Scientist: The target is the S1 motif domain of polyribonucleotide nucleotidyltransferase from Anaplasma phagocytophilum: GKIYSGEVCELAKYGAFVTFLGARKGLVHISEIRNEHINAVADVLAVGDKVKVLVIDMDKDHIQLSMR

The starting binder is a nanobody, numbered sequentially along its chain: ELQLVESGGGLVQAGGSLTVSCAASGFISSMQSLGWSRQAPGKERELVAAITKRGFTIYADTVKGRFTISRDNAKNTLYLQMNSLKPEDTAMYYCAAEREIVLSFNVDDYEYWGQGTQVTVSG

A model of the two together, with the target as the first chain:
């Protein structure tokens, strides 16, 4: 539930991987980038971009993030 | 320290056009998002347009097709071109900046604000 500062470290067709809290890494799915439709992740984000992310789900292996 | 100063407001007839500008006195290149909000009398401040460092733009539905946000990094300046102005566009217009990418219309996501420039549209 807390908002964190992060940095985009990798792009995929289905979303953006974001590092936050030092070494933590999570995925912002393309549907979680904004409320409205986007055609491609790369139209909106690039590696190195500073972003605000909310943790919406996590387990030992996967962290799901939102920018909505 | 980033400081933002708006200019270019004034009185314009309905259907007319006006450009407002925002000059920055700091490191605009470190800002990931820039935006324009407005506040009409008796209403809350609302974001009307924003642009990211990468050039991605968003517009509120009430201004789409009429307003264009742009920036000139060399001049450290943000612009809002307003066309087909309506009396309901009358408001104080504020420039905003944020160090992180903002893709929402939430004014609370922006850290830096100017003092505003008044746009008045008479019908």
């Amino acid at each position: 539930g807390k908002i964190y500062s992060g940095e985009v470290c990798e792009l995929a067709k289905y979303g953006a991987f974001v590092t936050f809290l030092g070494a933590r890494k999570g995925l912002v799915h393309i549907s979680e980038i904004r409320n409205e439709h986007i055609n491609a992740v790369a139209d909106v984000l690039a590696v190195g971009d500073k972003v605000k992310v909310l943790v919406i789900d996590m387990d030992k292996d996967h962290i799901q993030l939102s920018m909505r | 320290e980033l400081q933002l100063v708006e200019s270019g407001g004034g009185l314009v007839q309905a259907g007319g056009s006006l450009t407002v500008s925002c000059a920055a006195s700091g490191f605009i290149s470190s800002m990931q998002s820039l935006g324009w909000s407005r506040q009409a009398p008796g209403k809350e401040r609302e974001l009307v347009a924003a642009i990211t460092k990468r050039g991605f733009t968003i517009y509120a539905d009430t201004v789409k097709g009429r307003f264009t946000i742009s920036r000139d990094n060399a001049k450290n300046t943000l612009y809002l071109q307003m066309n087909s102005l309506k009396p309901e566009d009358t408001a104080m217009y504020y420039c905003a900046a944020e160090r992180e990418i903002v893709l929402s219309f939430n004014v609370d996501d922006y850290e830096y604000w100017g003092q505003g420039t008044q746009v008045t549209v008479s019908g």

Colleague: Every structure and outcome here reflects a computed view of the interface, not a laboratory measurement.

Scientist: Is predicted binding enhanced by I101Q, in the binder's CDR3?

Colleague: No, diminished. Ile101 rests against target Asp49 and Val51. Glutamine keeps the backbone pairing with target Lys50 and hydrogen-bonds to the target's Val44 backbone, but that apparently cannot replace the lost nonpolar packing.

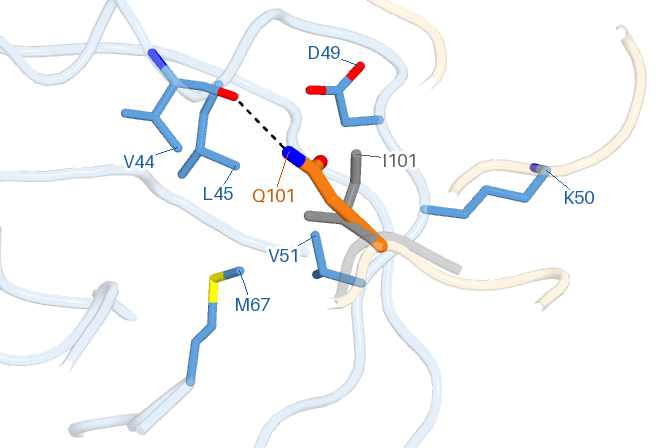
I101Q near target Val44, Asp49, Lys50 and Val51, with the old side chain gray, the new one orange and target residues blue. These views use one predicted model apiece and draw its polar contacts as dashes; the text counts only contacts that most of the models share.

Scientist: If E100Q goes into CDR3, is the complex more or less stable?

Colleague: About equally stable, as modelled. Like glutamate, glutamine hydrogen-bonds to target Ser5 and lies along Lys50, Val51 and Lys52, and it adds a bond to the target's Val51 backbone. The charge seems dispensable in this setting. The starting design remains the template, our best so far.

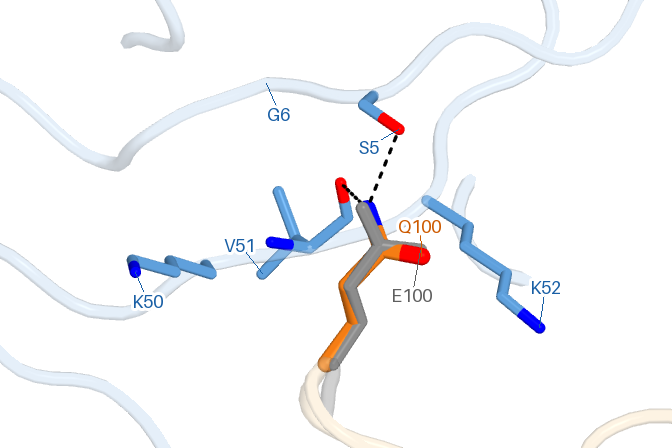
E100Q beside target Ser5, Lys50, Val51 and Lys52.

Scientist: Would you call E98D, also in CDR3, better, worse or a tie?

Colleague: Better in the predictions, so it joins the template. Both acids form a salt bridge with target Lys52. The shorter aspartate may hold it with less flexibility, but the contacts alone don't explain the gain.

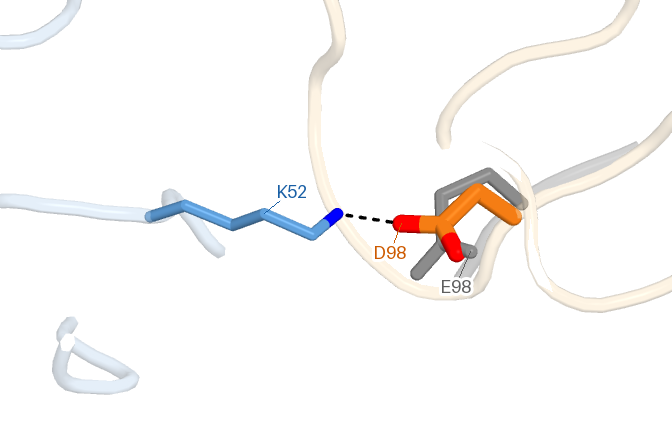
E98D beside target Lys52.

Scientist: Relative to that template, should L103M in CDR3 raise or lower binding?

Colleague: Lower it, the predictions suggest. Leu103 touches target Val44 and has a backbone hydrogen bond with target Arg34. Methionine reaches further, to target Ile33 and Met67, but loses that bond. Binder Asp109 also loses its bond to target Lys52, and binder Asp61 nears the like-charged target Glu36. These costs may outweigh the wider contact.

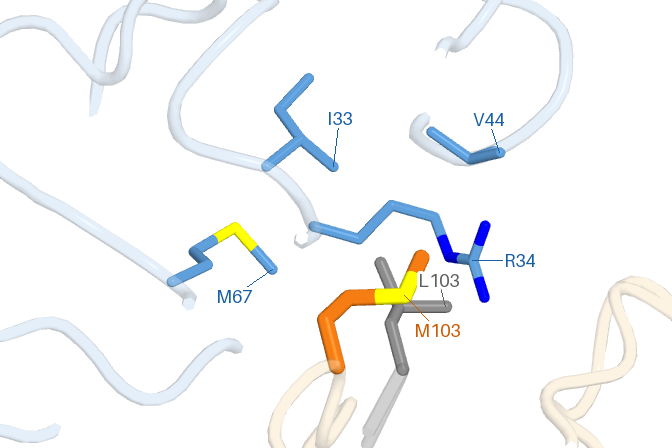
L103M among target Ile33, Arg34, Val44 and Met67.

Scientist: Does L103Y enhance predicted binding?

Colleague: No, it greatly diminishes it. The binder has no reliable placement, so there are no new contacts to read. A rigid ring may not fit where leucine meets target Val44.

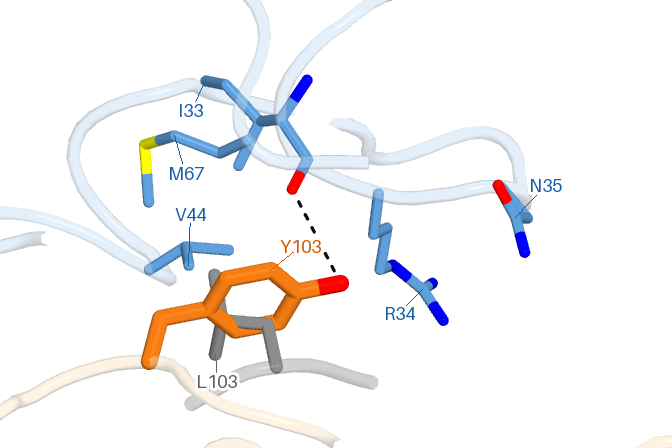
L103Y with target Ile33, Arg34, Asn35, Val44 and Met67.

Scientist: With I101V, is the complex more or less stable?

Colleague: Less stable, by prediction. Valine touches target Val51 and Lys52 but gives up isoleucine's contact with Asp49 and backbone pairing with Lys50. Being nonpolar seems insufficient, and isoleucine's extra reach probably helps seat the loop on this strand.

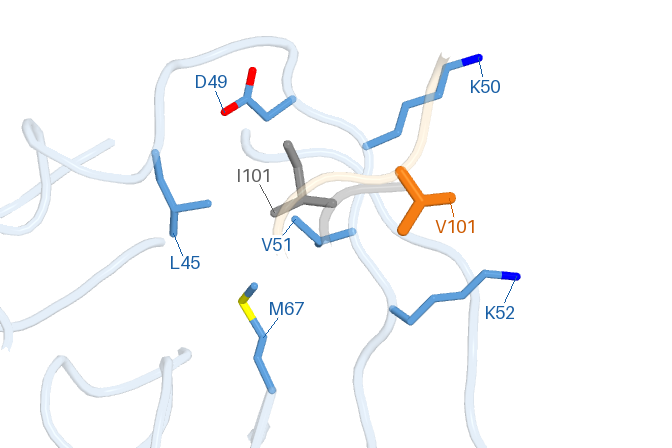
I101V near target Asp49, Lys50, Val51 and Lys52.

Scientist: Better, worse or a tie for L103F?

Colleague: Far worse, with no dependable modelled complex. Phenylalanine lacks tyrosine's hydroxyl yet also fares badly, which points to aromatic bulk as the trouble near target Val44.

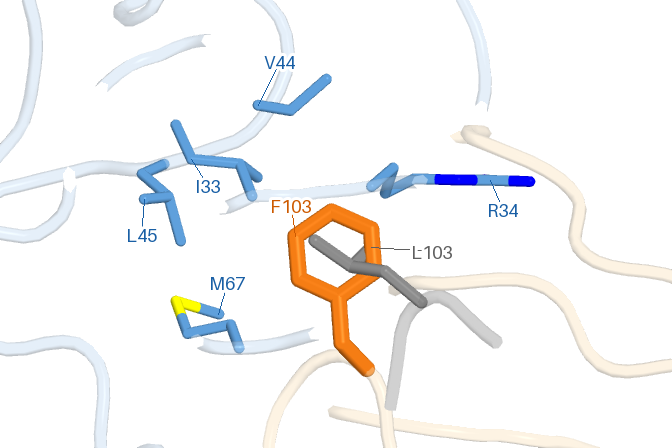
L103F among target Ile33, Arg34, Val44 and Met67.

Scientist: Is Q32K, in CDR1, expected to raise or lower binding?

Colleague: Lower it, by a lot. Gln32 leans on target Lys50, whereas lysine only grazes target Asp49. The binder shifts, breaking its Asp98 bridge to target Lys52 and its Glu100 bond to target Ser5. Repulsion from target Lys50 may contribute.

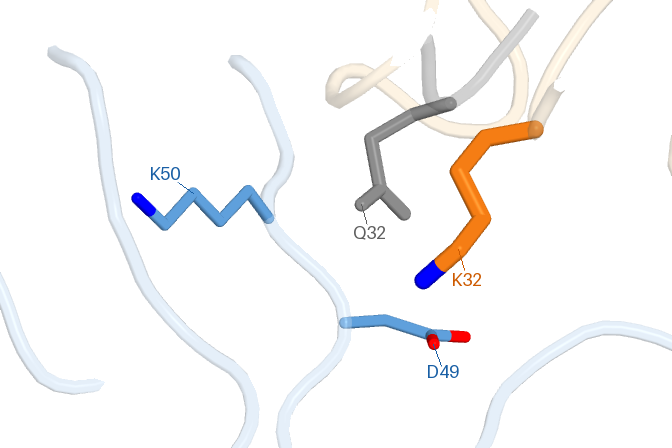
Q32K beside target Asp49 and Lys50.

Scientist: Is predicted binding enhanced by Q32L?

Colleague: No, sharply diminished, and the binder's placement becomes uncertain. Leucine is uncharged, so repulsion cannot explain both changes. Glutamine's neutral, polar amide may suit this spot beside target Lys50.

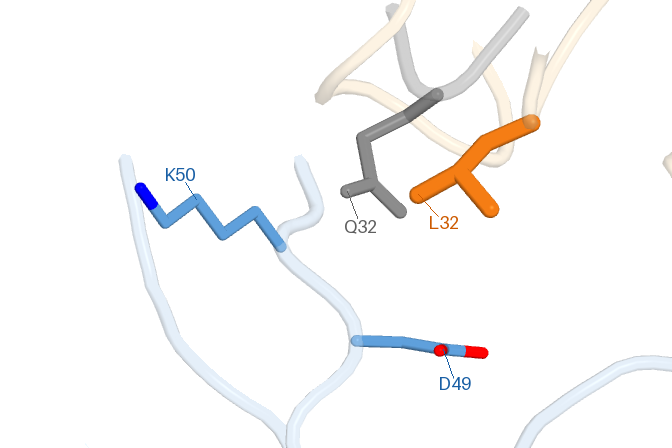
Q32L beside target Asp49 and Lys50.

Scientist: Would E100D make the complex more or less stable?

Colleague: Less stable, as computed. In the present template, Glu100 bonds to target Ser5 and also forms a salt bridge with target Lys52. Aspartate retains only contact with target Lys50, the binder moves, and its Asp98 bridge breaks. The charge is unchanged, so length appears to matter.

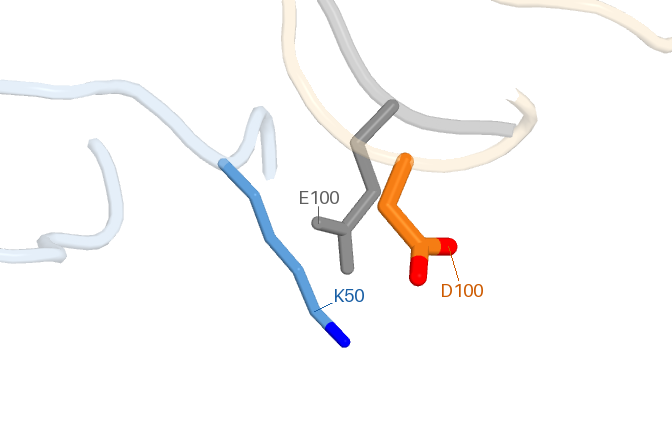
E100D near target Lys50, with the old binder laid onto the new pose.

Scientist: How does E100R rate: better, worse or a tie?

Colleague: Worse in the predictions. Arginine merely brushes target Lys50, and the repositioned binder loses its bridges to target Lys52. A positive side chain probably sits poorly between those lysines.

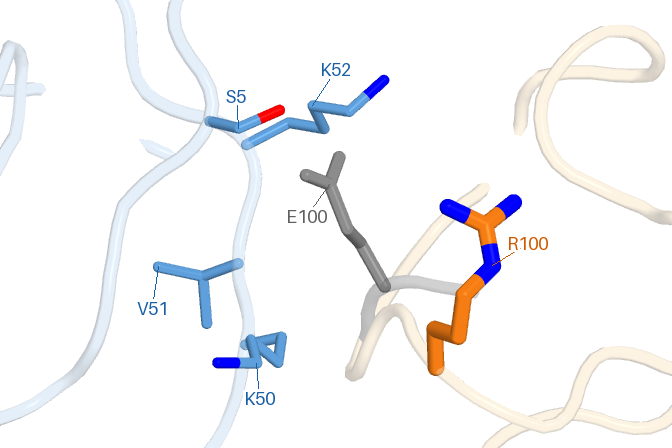
E100R with target Ser5, Lys50, Val51 and Lys52.

Scientist: With Asp98 in the template, should E100Q raise or lower binding?

Colleague: Lower it, as modelled. Glutamine now hardly reaches target Lys50, the binder shifts, and its Asp98 bridge is lost. The same change ties alongside binder Glu98, but here it removes a Glu100 salt bridge that the starting design lacks. A change's effect can depend on its neighbours.

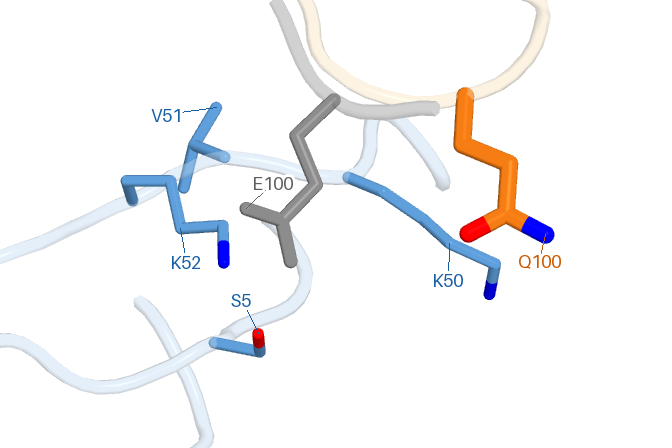
E100Q with target Ser5, Lys50, Val51 and Lys52.

Scientist: Does S33T, in CDR1, enhance predicted binding?

Colleague: No, it diminishes it. Neither residue makes lasting contact with the target, yet binder Gln32 leaves target Lys50 and binder Leu103 loses its bond with target Arg34. The added methyl may act indirectly, by nudging the loops.

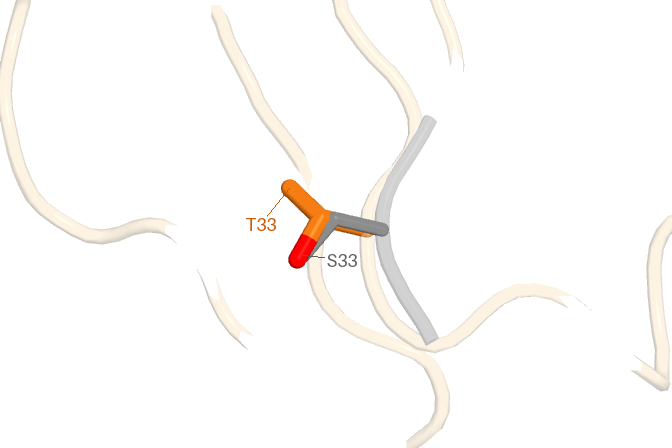
S33T, with no target residue near enough to be drawn.

Scientist: If E100N goes in, is the complex more or less stable?

Colleague: Less stable, by prediction. Asparagine only skims target Lys50, and the binder shifts, losing its bridges to target Lys52. It has neither glutamate's length nor its charge, and this template seems to need both.

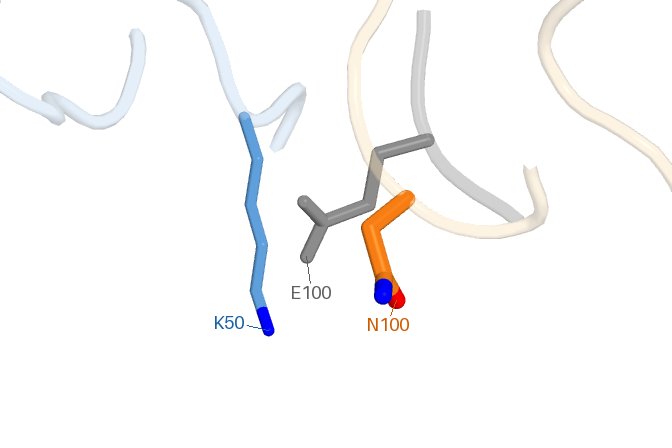
E100N near target Lys50, with the old binder laid onto the new pose.

Scientist: Is R54F, in CDR2, better, worse or a tie?

Colleague: Far worse, with no trustworthy predicted arrangement. Arg54 touches target Ala46 and forms a salt bridge with target Asp49. Phenylalanine cannot pair with that acid, a likely reason for the drop.

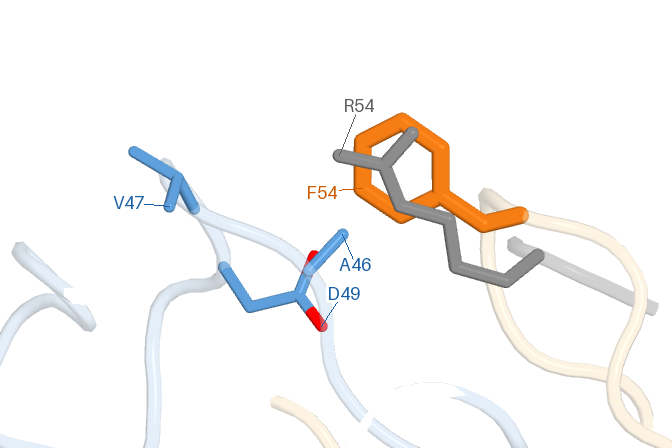
R54F near target Ala46, Val47 and Asp49.

Scientist: In this round, is D109A in CDR3 expected to raise or lower binding?

Colleague: Raise it, most likely, and the template takes it on. The backbone hydrogen bond to target Lys52 survives without the acid. Binder Thr57 gains a backbone bond with target Arg34, binder Lys64 bridges to target Glu36, and binder Ile101 pairs backbones with target Lys52. Meanwhile, binder Gln32, Arg54 and Leu103 lose their respective links to target Lys50, Ala46 and Arg34. The benefit plausibly comes from this wider resettling.

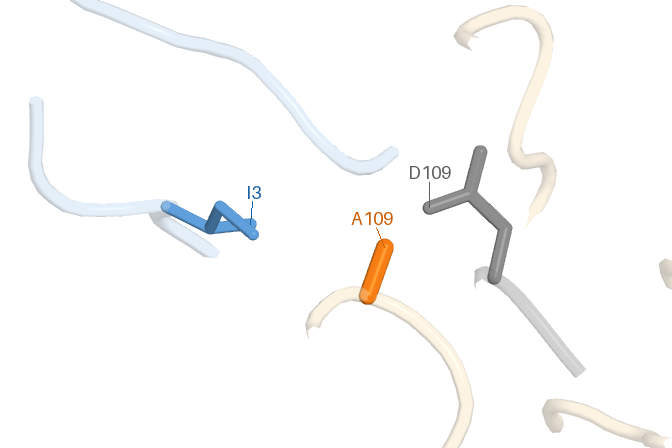
D109A near target Ile3.

Scientist: Is predicted binding enhanced by F56V, in CDR2?

Colleague: Yes, enhanced, so it enters the template. Phenylalanine lies against target Asp43 and Val44. Valine keeps Val44 and trades Asp43 for target Arg34, which binder Ile58 now touches too. The smaller side chain may let CDR2 settle against that arginine.

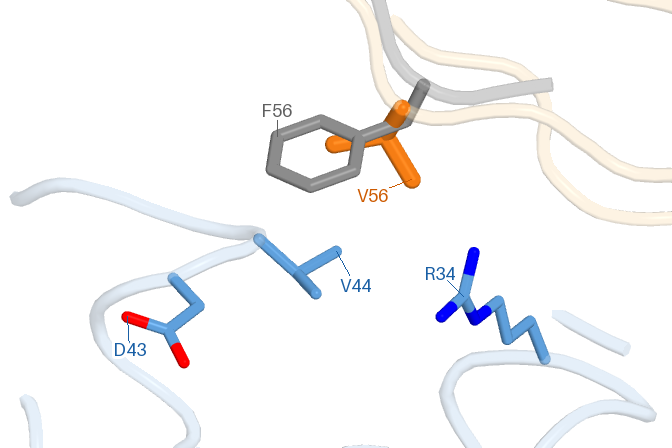
F56V among target Arg34, Asp43 and Val44.

Scientist: Would I101G leave the complex more or less stable?

Colleague: Much less stable in the predictions, which give no convincing placement. Glycine removes the side chain that covers target Asp49 and Val51, and its flexibility may undermine the backbone pairing with target Lys50 and Lys52.

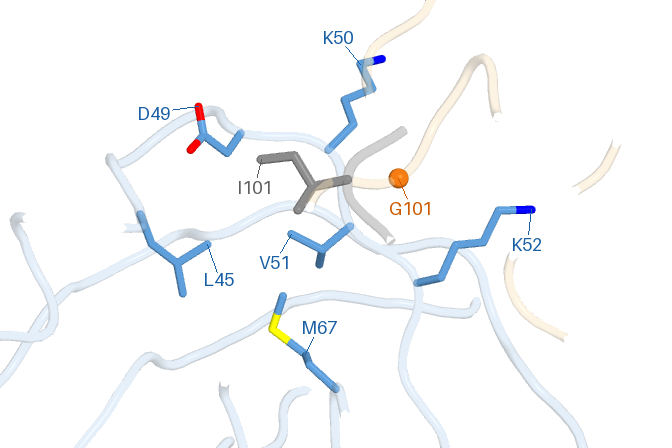
I101G near target Asp49, Lys50, Val51 and Lys52.

Scientist: Which design comes out best overall?

Colleague: The one carrying E98D, D109A and F56V, predicted to be far better than the start, with a confidently modelled interface: ELQLVESGGGLVQAGGSLTVSCAASGFISSMQSLGWSRQAPGKERELVAAITKRGVTIYADTVKGRFTISRDNAKNTLYLQMNSLKPEDTAMYYCAADREIVLSFNVDAYEYWGQGTQVTVSG

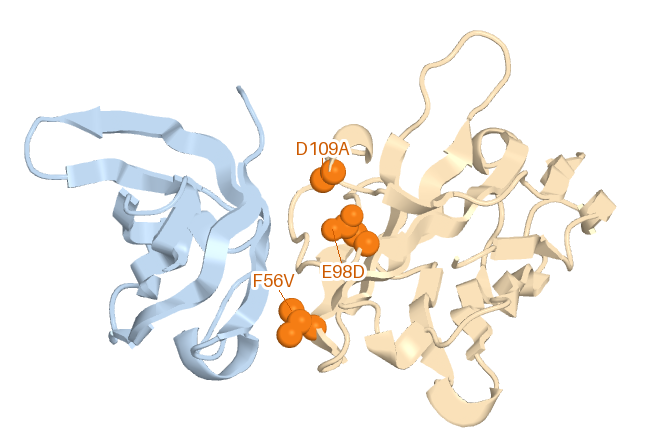
The final complex, with the target pale blue, the binder pale orange and side chains that differ from the start as orange spheres.

Scientist: So what does this target want from a binder?

Colleague: The predictions favor a CDR3 laid along the target strand from Asp49 to Lys52. On the binder, that means a short acid at 98 and glutamate at 100, both bridging to target Lys52, and isoleucine at 101 for packing and backbone pairing. They favor leucine at 103, against target Ile33 and Met67, and alanine over aspartate at 109.

In CDR2, they favor arginine at 54 opposite target Asp49, and a compact nonpolar residue at 56 against target Arg34 and Val44. Binder Thr57, Tyr59 and Ser104 add backbone bonds with target Arg34, Glu36 and Met67, though no round tests those positions.

They argue against aromatics or methionine at binder position 103, a smaller or polar residue at 101, shortening Glu100 or removing its negative charge once Asp98 is present, and phenylalanine at 54. They also favor leaving binder Gln32 and Ser33 alone, although that evidence comes from an earlier template.